Side-chain replacements in a nanobody designed against a stress-response A/B barrel protein

The target was a bacterial stress-response A/B barrel domain-containing protein with the sequence: MIRHIVMFSAKTPADLAAVRDGLAILGGIPHARRFEVGTNTKRDALSSDVDLIVYAEFDDEAALAAYKADPLYAESIARVRHLRDLRVVADYVVEDAVIADRRG

The starting nanobody, numbered sequentially and not by an antibody scheme, was: QLQLVESGGGLVQPGGSLRLSCEASGFTFEILLTGWYRQAPGKQRELVAYITSLGSIGYADSVKGRFTISRDNAKNTVYLQMNSLRPEDTAIYYCAKLIISSSLRLNLYWGKGTPVTVSS

Modelled complex:
């Protein structure tokens, strides 16, 4: 399973809602197991550069590739690119991660 | 209750045409987009066409130039005109709407599907 994390900033505070809504379009893509657009609370002292987080989960590399090839991926980019500054992407394979499970 | 009802599927020969309809009822929330999706046996569901609330339209590469999405706001209906149909277009076709029920809730609402068979 792949966890796909993308951090964004809006160019101005006025652009924040438009960036979020443009990222929300990605929720129409059927290839993700889970999809979220989160607003950074900015309570951490190190949080100042990030406004929004896209978090998605994929079964495998083929599902992630299909997600990026979906027509809505290009639509979201077209809506967001001129309104955002920061875009930082990280992917990791859950099976290769160091994980601390909590007792349920 | 929110409902999406697809119609217009059926059996057609290669090179033929079909027009699918998706009628919406009971929707009171902001609709971000309406999409046509398809799922062939043993395959994953894929988006074939969309129209956003702002009128932006897009297509999967496999259907560009053959399929046309349109909407009639007076009838609360979105259409998919499918021309030059091929056997590989055989699938169940689903209408879906991506909806915000609140600023924090995204939902993709699905219709029941309408089967399309293109037989040679």
């Amino acid at each position: 399973m792949i966890r796909h994390i993308v951090m964004f900033s809006a160019k101005t505070p006025a652009d924040l809602a438009a960036v979020r809504d443009g990222l929300a379009i990605l929720g129409g893509i059927p290839h993700a197991r889970r999809f979220e657009v989160g607003t950074n609370t900015k309570r951490d002292a190190l949080s100042s550069d990030v406004d929004l987080i896209v978090y998605a989960e994929f079964d495998d590399e083929a599902a992630l590739a299909a997600y990026k090839a979906d027509p809505l991926y290009a639509e979201s980019i077209a809506r967001v690119r001129h309104l955002r500054d920061l875009r930082v992407v990280a992917d990791y394979v859950v099976e290769d991660a160091v994980i601390a499970d909590r007792r349920g | 209750q929110l409902q999406l009802v697809e119609s217009g599927g059926g059996l057609v020969q290669p090179g033929g045409s079909l027009r699918l309809s998706c009628e919406a009822s009971g929707f009171t929330f902001e609709i971000l987009l309406t999409g046509w999706y398809r799922q062939a046996p043993g395959k994953q569901r894929e988006l074939v066409a969309y129209i956003t609330s702002l009128g932006s339209i897009g297509y999967a590469d496999s259907v560009k130039g053959r399929f046309t999405i349109s909407r009639d706001n007076a009838k609360n209906t979105v259409y998919l005109q499918m021309n030059s149909l091929r056997p590989e277009d055989t699938a169940i076709y689903y209408c879906a709407k991506l909806i915000i029920s609140s600023s924090l809730r995204l939902n993709l609402y699905w219709g029941k599907g309408t089967p399309v068979t293109v037989s040679s």

All structures and outcomes described here were computed, and none was measured experimentally.

The first trial took the starting design as the template and changed binder tyrosine 50 to methionine. This CDR2 tyrosine lay against target Pro71, Leu72 and Glu75, and hydrogen-bonded to the glutamate. Predicted binding was greatly reduced. The variant could not be placed reliably on the target, probably because a flexible methionine supplies neither the shape of the ring nor its hydroxyl.

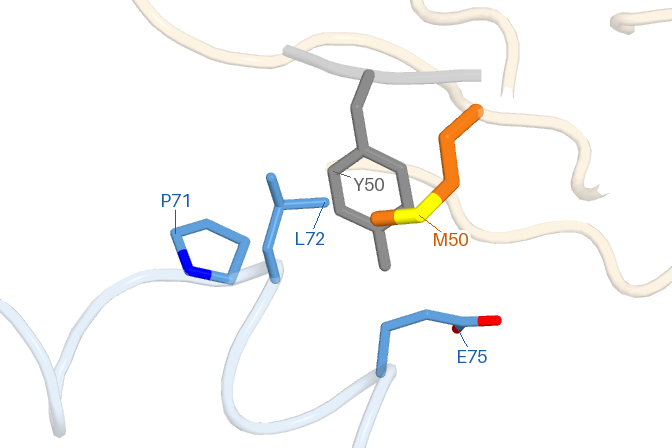
Tyrosine 50 to methionine, with the old side chain in gray, the new one in orange, and target Pro71, Leu72 and Glu75 in blue. In every panel, a dashed line is a polar contact in that particular model; some don't hold up in repeat predictions, and the text doesn't count them.

In CDR1, replacement of leucine 33 with isoleucine altered a residue that rested on target Leu72. The predicted effect was strongly negative, and no dependable binding geometry emerged. Since the two residues are isomers, the site appeared to be sensitive to shape as well as to hydrophobicity.

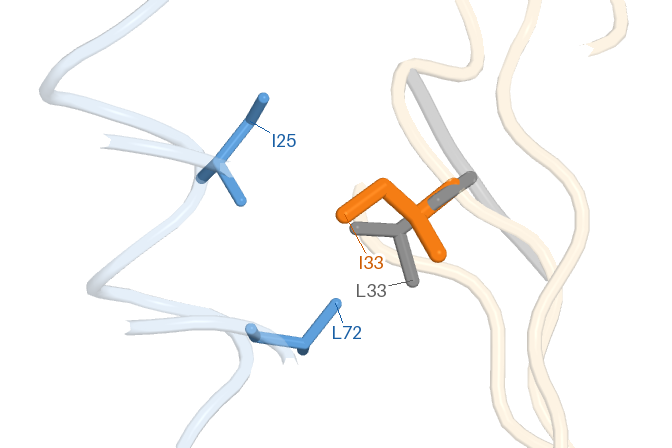
Leucine 33 to isoleucine, with target Ile25 and Leu72.

The next trial changed CDR2 tyrosine 59 to leucine, at a position that only grazed target Pro71. Predicted binding was reduced, and the arrangement of the complex became uncertain. So faint an original contact did not readily explain the loss.

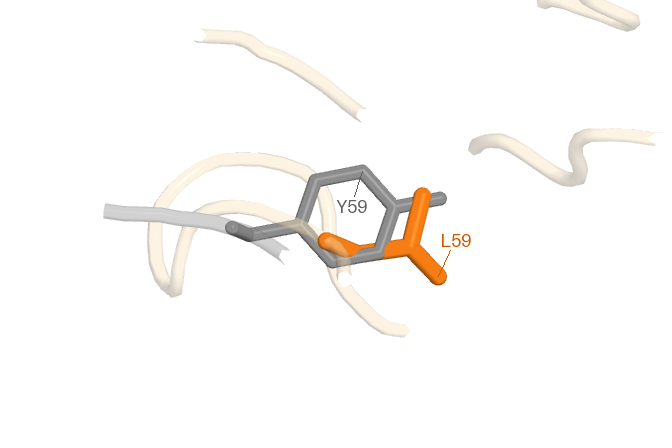
Tyrosine 59 to leucine, with no target residue near enough to draw.

Changing serine 56 to leucine removed a CDR2 hydroxyl that hydrogen-bonded to target Glu75. The modelled interface deteriorated sharply, leaving no well-defined complex. A likely reason was that a bulky nonpolar group had taken the place of a small donor beside the carboxylate.

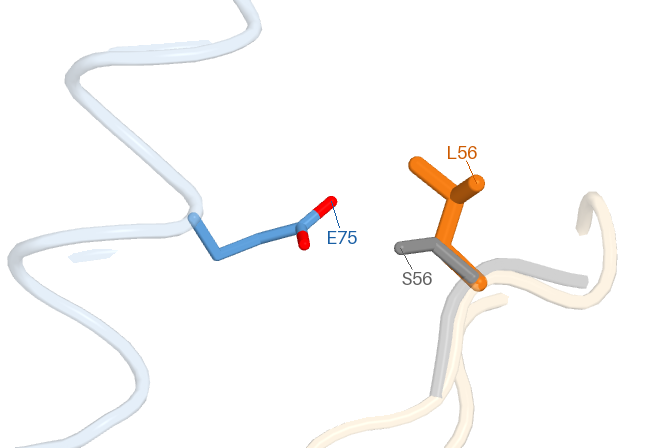
Serine 56 to leucine, superimposed on the template's pose, with target Glu75.

The binder's contact with target Leu72 was varied again by changing leucine 33 to asparagine. A large reduction in predicted binding followed, and the new contacts could not be assigned with confidence. A polar amide presumably made a poor partner for the target leucine, so that both the shape and the nonpolar character of binder Leu33 seemed to matter.

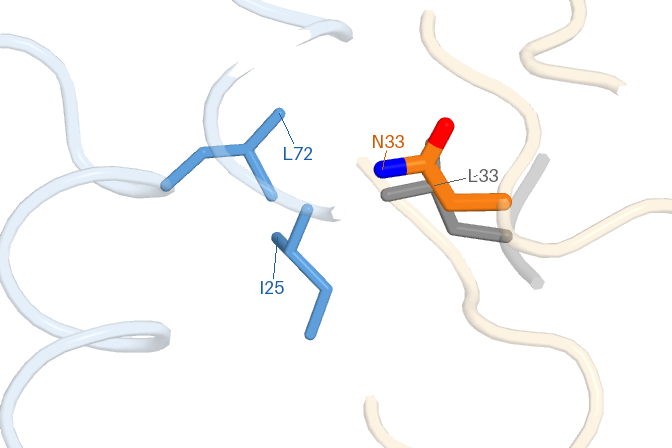
Leucine 33 to asparagine, with target Ile25 and Leu72.

In CDR3, leucine 98 to threonine shortened a side chain that lay across target Ile25, Gly27 and Gly28. The predicted effect was markedly negative, with no trustworthy placement of the nanobody. Glycines leave the backbone open to close packing, and the shorter, more polar threonine probably could not cover that surface.

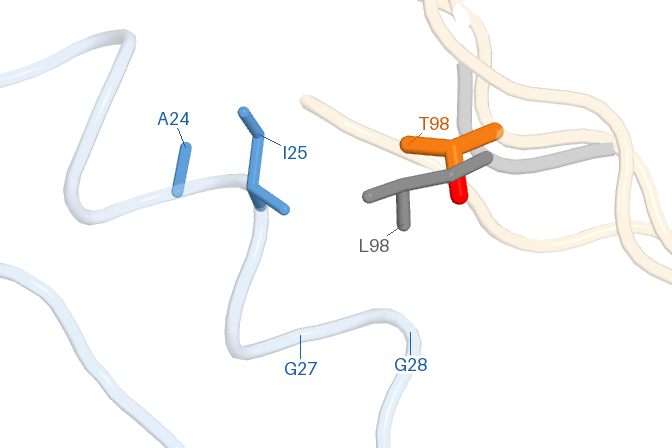
Leucine 98 to threonine, superimposed on the template's pose, with target Ala24, Ile25, Gly27 and Gly28.

With the starting design still the template, a trial changed CDR1 phenylalanine 29 to aspartate. The phenylalanine had no persistent contact with the target. Predicted binding was improved, and the variant became the template. Asp29 also stayed clear of the target, but binder Leu33 now reached target Ile25. The benefit may therefore have been indirect, arising from a shift in how the loop sat.

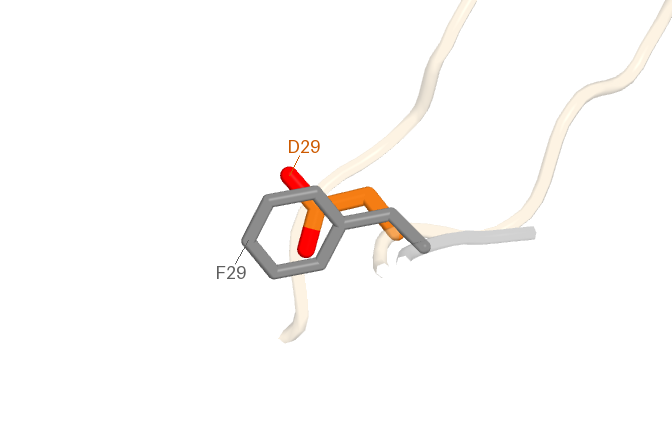
Phenylalanine 29 to aspartate, with no target residue near enough to draw.

Nearby in CDR1, leucine 32 to methionine altered a residue that only brushed target Ala24 in this template. Predicted binding was essentially unchanged, and the replacement was not kept. Met32 settled against target Asp21 and Ala24, but the added contact may have been offset by the cost of ordering a more flexible chain.

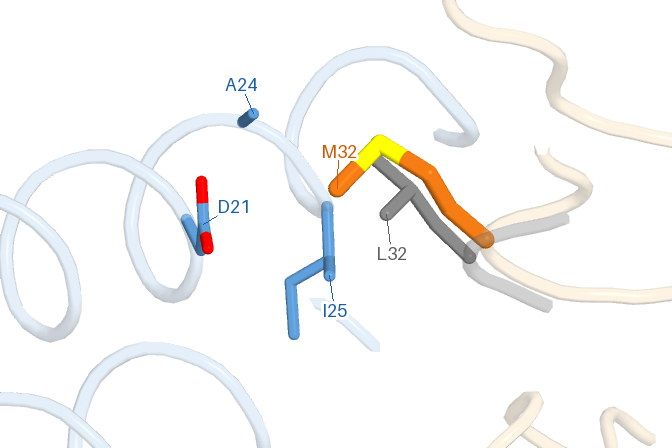
Leucine 32 to methionine, with target Asp21, Ala24 and Ile25.

Isoleucine 31 to phenylalanine enlarged a CDR1 residue that had no regular partner on the target. The predicted effect was neutral, so the template stood. The ring found no partner either, and the contact between binder Leu33 and target Ile25 disappeared, which suggested that this contact alone did not explain the earlier benefit of Asp29.

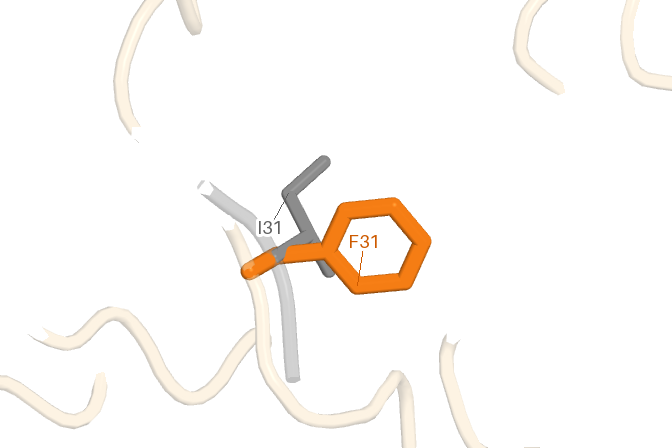
Isoleucine 31 to phenylalanine, with no target residue close enough to show.

Another trial changed binder tyrosine 59 to isoleucine, where the ring had lightly touched target Pro71. The modelled interface deteriorated. Isoleucine kept the same marginal contact, so the contacts offered no explanation. As both aliphatic replacements fared worse, the tyrosine may have helped to support the nanobody's own binding surface.

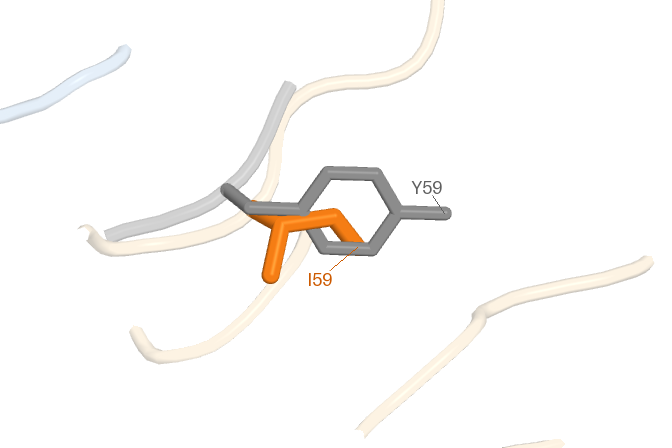
Tyrosine 59 to isoleucine, with no target residue close enough to show.

Serine 56 to tyrosine exchanged the binder's small hydrogen-bond partner for target Glu75 for an aromatic one. Predicted binding was severely reduced, and no reliable complex was obtained. Tyrosine carries its hydroxyl much farther from the backbone, so this result and that for leucine implied a need for a compact polar residue.

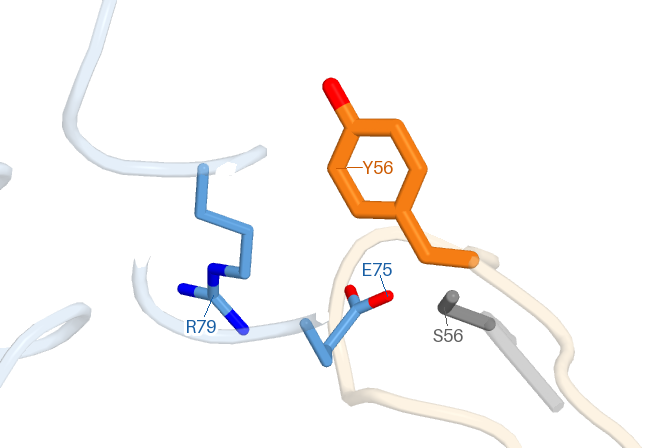
Serine 56 to tyrosine, with target Glu75 and Arg79.

Isoleucine 31 to tyrosine returned to a CDR1 side chain with no lasting target contact. Predicted binding remained about the same, and isoleucine was retained. Like phenylalanine, tyrosine did not engage the target, and binder Leu33 again lost touch with target Ile25. Position 31 seemed to tolerate aromatic bulk without profiting from it.

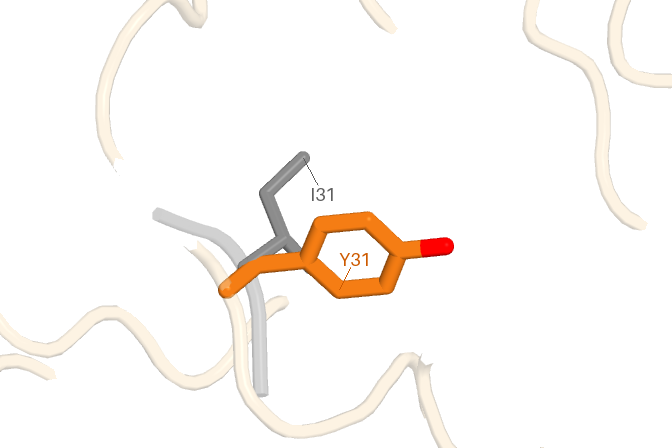
Isoleucine 31 to tyrosine, with no target residue within drawing range.

In CDR2, serine 53 to aspartate placed a charge where the serine had made no consistent contact. The predicted effect was positive, and Asp53 joined Asp29 in the template. The new carboxylate formed a salt bridge with target Arg79, and binder Leu54 came to lie against the same arginine. These gains probably outweighed any repulsion from binder Glu30, which now approached the similarly charged target Asp21.

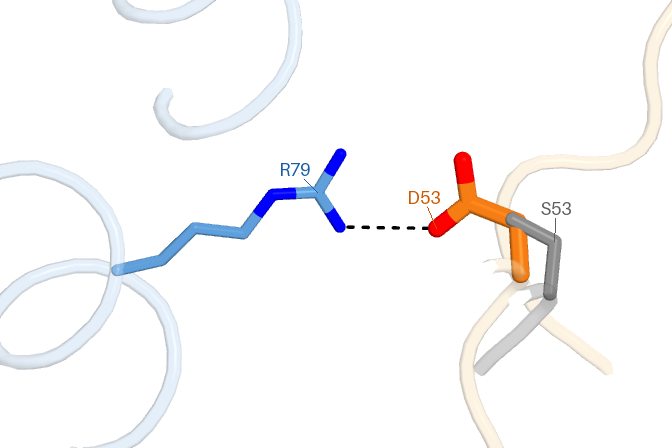
Serine 53 to aspartate, with target Arg79.

On this template, isoleucine 100 to leucine moved the branch point of a CDR3 residue without a stable target contact. Predicted binding was effectively unchanged, and the replacement was set aside. Leu100 skimmed target Asp21, while target Gly28 gained packing from binder Leu98 and lost it from binder Tyr37, in what looked like an even exchange.

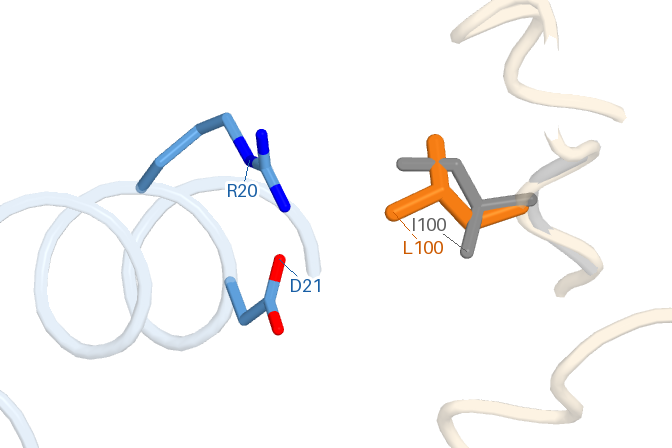
Isoleucine 100 to leucine, with target Arg20 and Asp21.

Threonine 34 to isoleucine, in CDR1, also involved a residue with no sustained target contact. The modelled interface was neither better nor worse, and the template was kept. Ile34 remained unengaged, while binder Leu32 gained contact with target Asp21 and binder Leu108 lost contact with target Gly28. These shifts may have roughly cancelled.

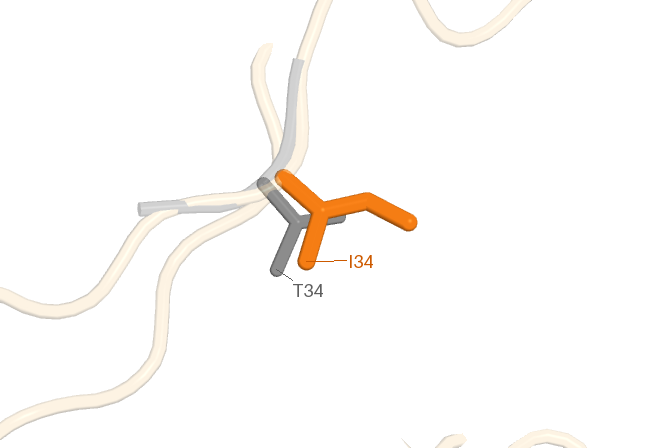
Threonine 34 to isoleucine, with no target residue within drawing range.

Tyrosine 50 to tryptophan enlarged the binder ring that sat against target Pro71, Leu72 and Glu75 and hydrogen-bonded to the last of these. The modelled interface deteriorated greatly. Tryptophan preserved the hydrogen bond and the contacts with Pro71 and Leu72, but no longer packed against Glu75. Binder Leu33 lost target Ile25, and binder Tyr37 lost its packing against target Gly28 and Pro30, although binder Leu32 and Leu98 gained contacts with target Asp21 and Gly28, respectively. The larger ring probably disturbed the wider fit in a way that a retained hydrogen bond could not make up for.

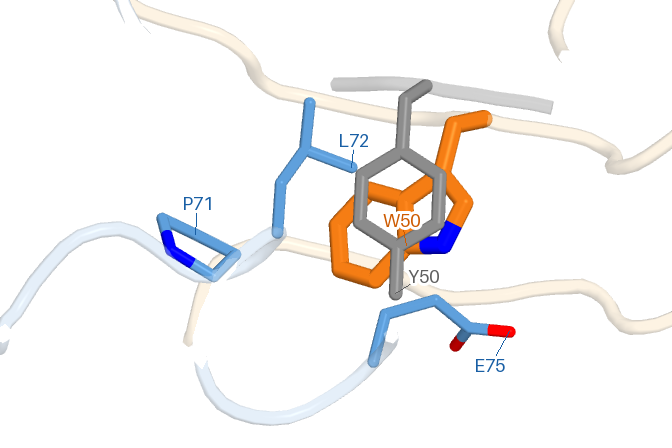
Tyrosine 50 to tryptophan, with target Pro71, Leu72 and Glu75.

Tyrosine 50 to isoleucine put a branched aliphatic residue in place of the same ring facing target Pro71, Leu72 and Glu75. The predicted effect was strongly negative, and the nanobody had no clear docking position. Together with methionine and tryptophan, this suggested that the site favored tyrosine's particular combination of size, flatness and hydrogen bonding.

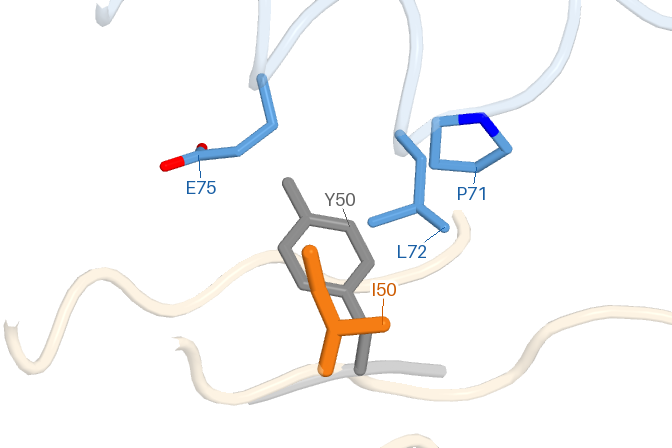
Tyrosine 50 to isoleucine, with target Pro71, Leu72 and Glu75.

Threonine 52 to tyrosine altered a CDR2 residue that nestled against target Glu75. Predicted binding was much reduced. No convincing bound structure resulted, plausibly because the ring was too large for the space that threonine had occupied.

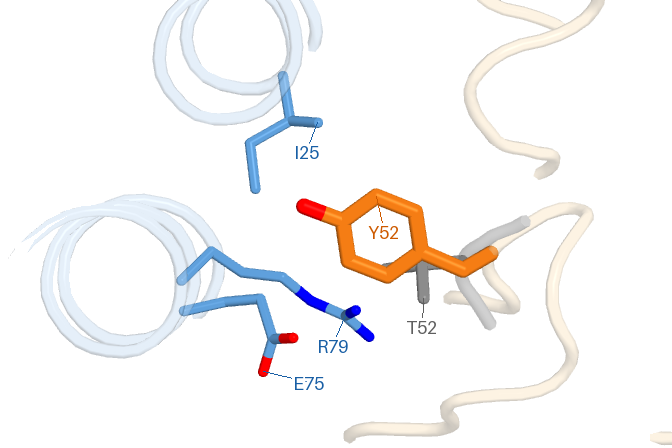
Threonine 52 to tyrosine, with target Ile25, Glu75 and Arg79.

Threonine 52 to lysine introduced a positive charge at the same binder position beside target Glu75. The modelled interface deteriorated substantially. Lysine formed a salt bridge with Glu75 but also came near the positive target Arg79. Packing was lost between binder Leu33 and target Ile25 and between binder Tyr37 and target Gly28. Meanwhile, binder Leu98 and Trp110 gained contacts with target Gly28 and Pro30, respectively, and binder Glu30 was no longer close to target Asp21. Excess size, as with tyrosine, together with repulsion from the arginine, probably outweighed these gains.

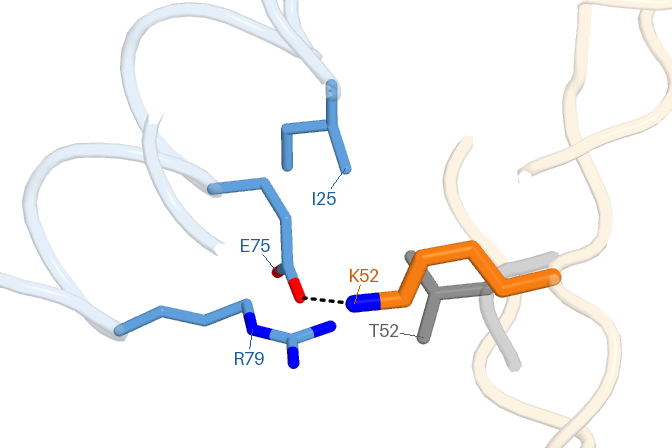
Threonine 52 to lysine, with target Ile25, Glu75 and Arg79.

The best design overall carried phenylalanine 29 to aspartate and serine 53 to aspartate. Its predicted binding was greatly improved over the start, although confidence in the modelled interface was only moderate. Its sequence was: QLQLVESGGGLVQPGGSLRLSCEASGFTDEILLTGWYRQAPGKQRELVAYITDLGSIGYADSVKGRFTISRDNAKNTVYLQMNSLRPEDTAIYYCAKLIISSSLRLNLYWGKGTPVTVSS

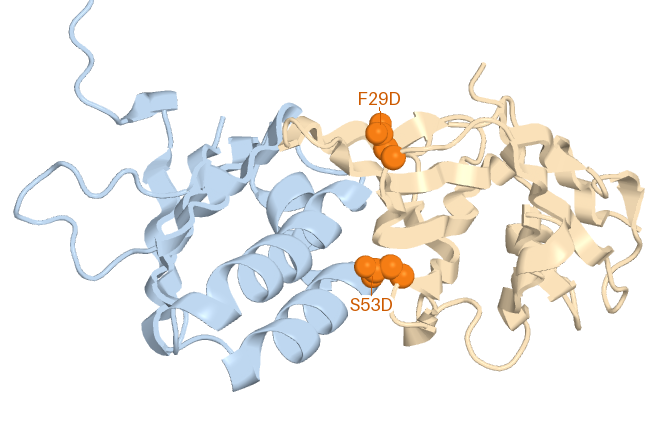
The whole final complex, with the target in pale blue, the binder in pale orange, and the changed side chains Asp29 and Asp53 as orange spheres.

Taken together, the predictions favored a closely fitted CDR2 against the target helix bearing Pro71, Leu72, Glu75 and Arg79. On the binder, this meant tyrosine at position 50, a compact residue such as threonine at 52, a small hydrogen-bond donor such as serine at 56, and aspartate at 53 to pair with the arginine. Leucine was preferred at binder position 33, against target Ile25 and Leu72, and at 98, against target Ile25 and Gly27. Binder Tyr37 and Leu47 in the framework, and Leu106 and Leu108 in CDR3, supplied further contacts but were not varied. Aspartate at binder position 29 and tyrosine at 59 were also favored, for reasons that direct contacts did not reveal.

The predictions disfavored bulky side chains at binder positions 52 and 56, even one offering a salt bridge, and penalized every tested change of shape or polarity at 33, 50 and 98. The hydrophobic or aromatic replacements tried at 31, 32, 34 and 100 were tolerated but brought no predicted gain. What the models favored for this target was to preserve the fitted core and add a complementary charge at its edge.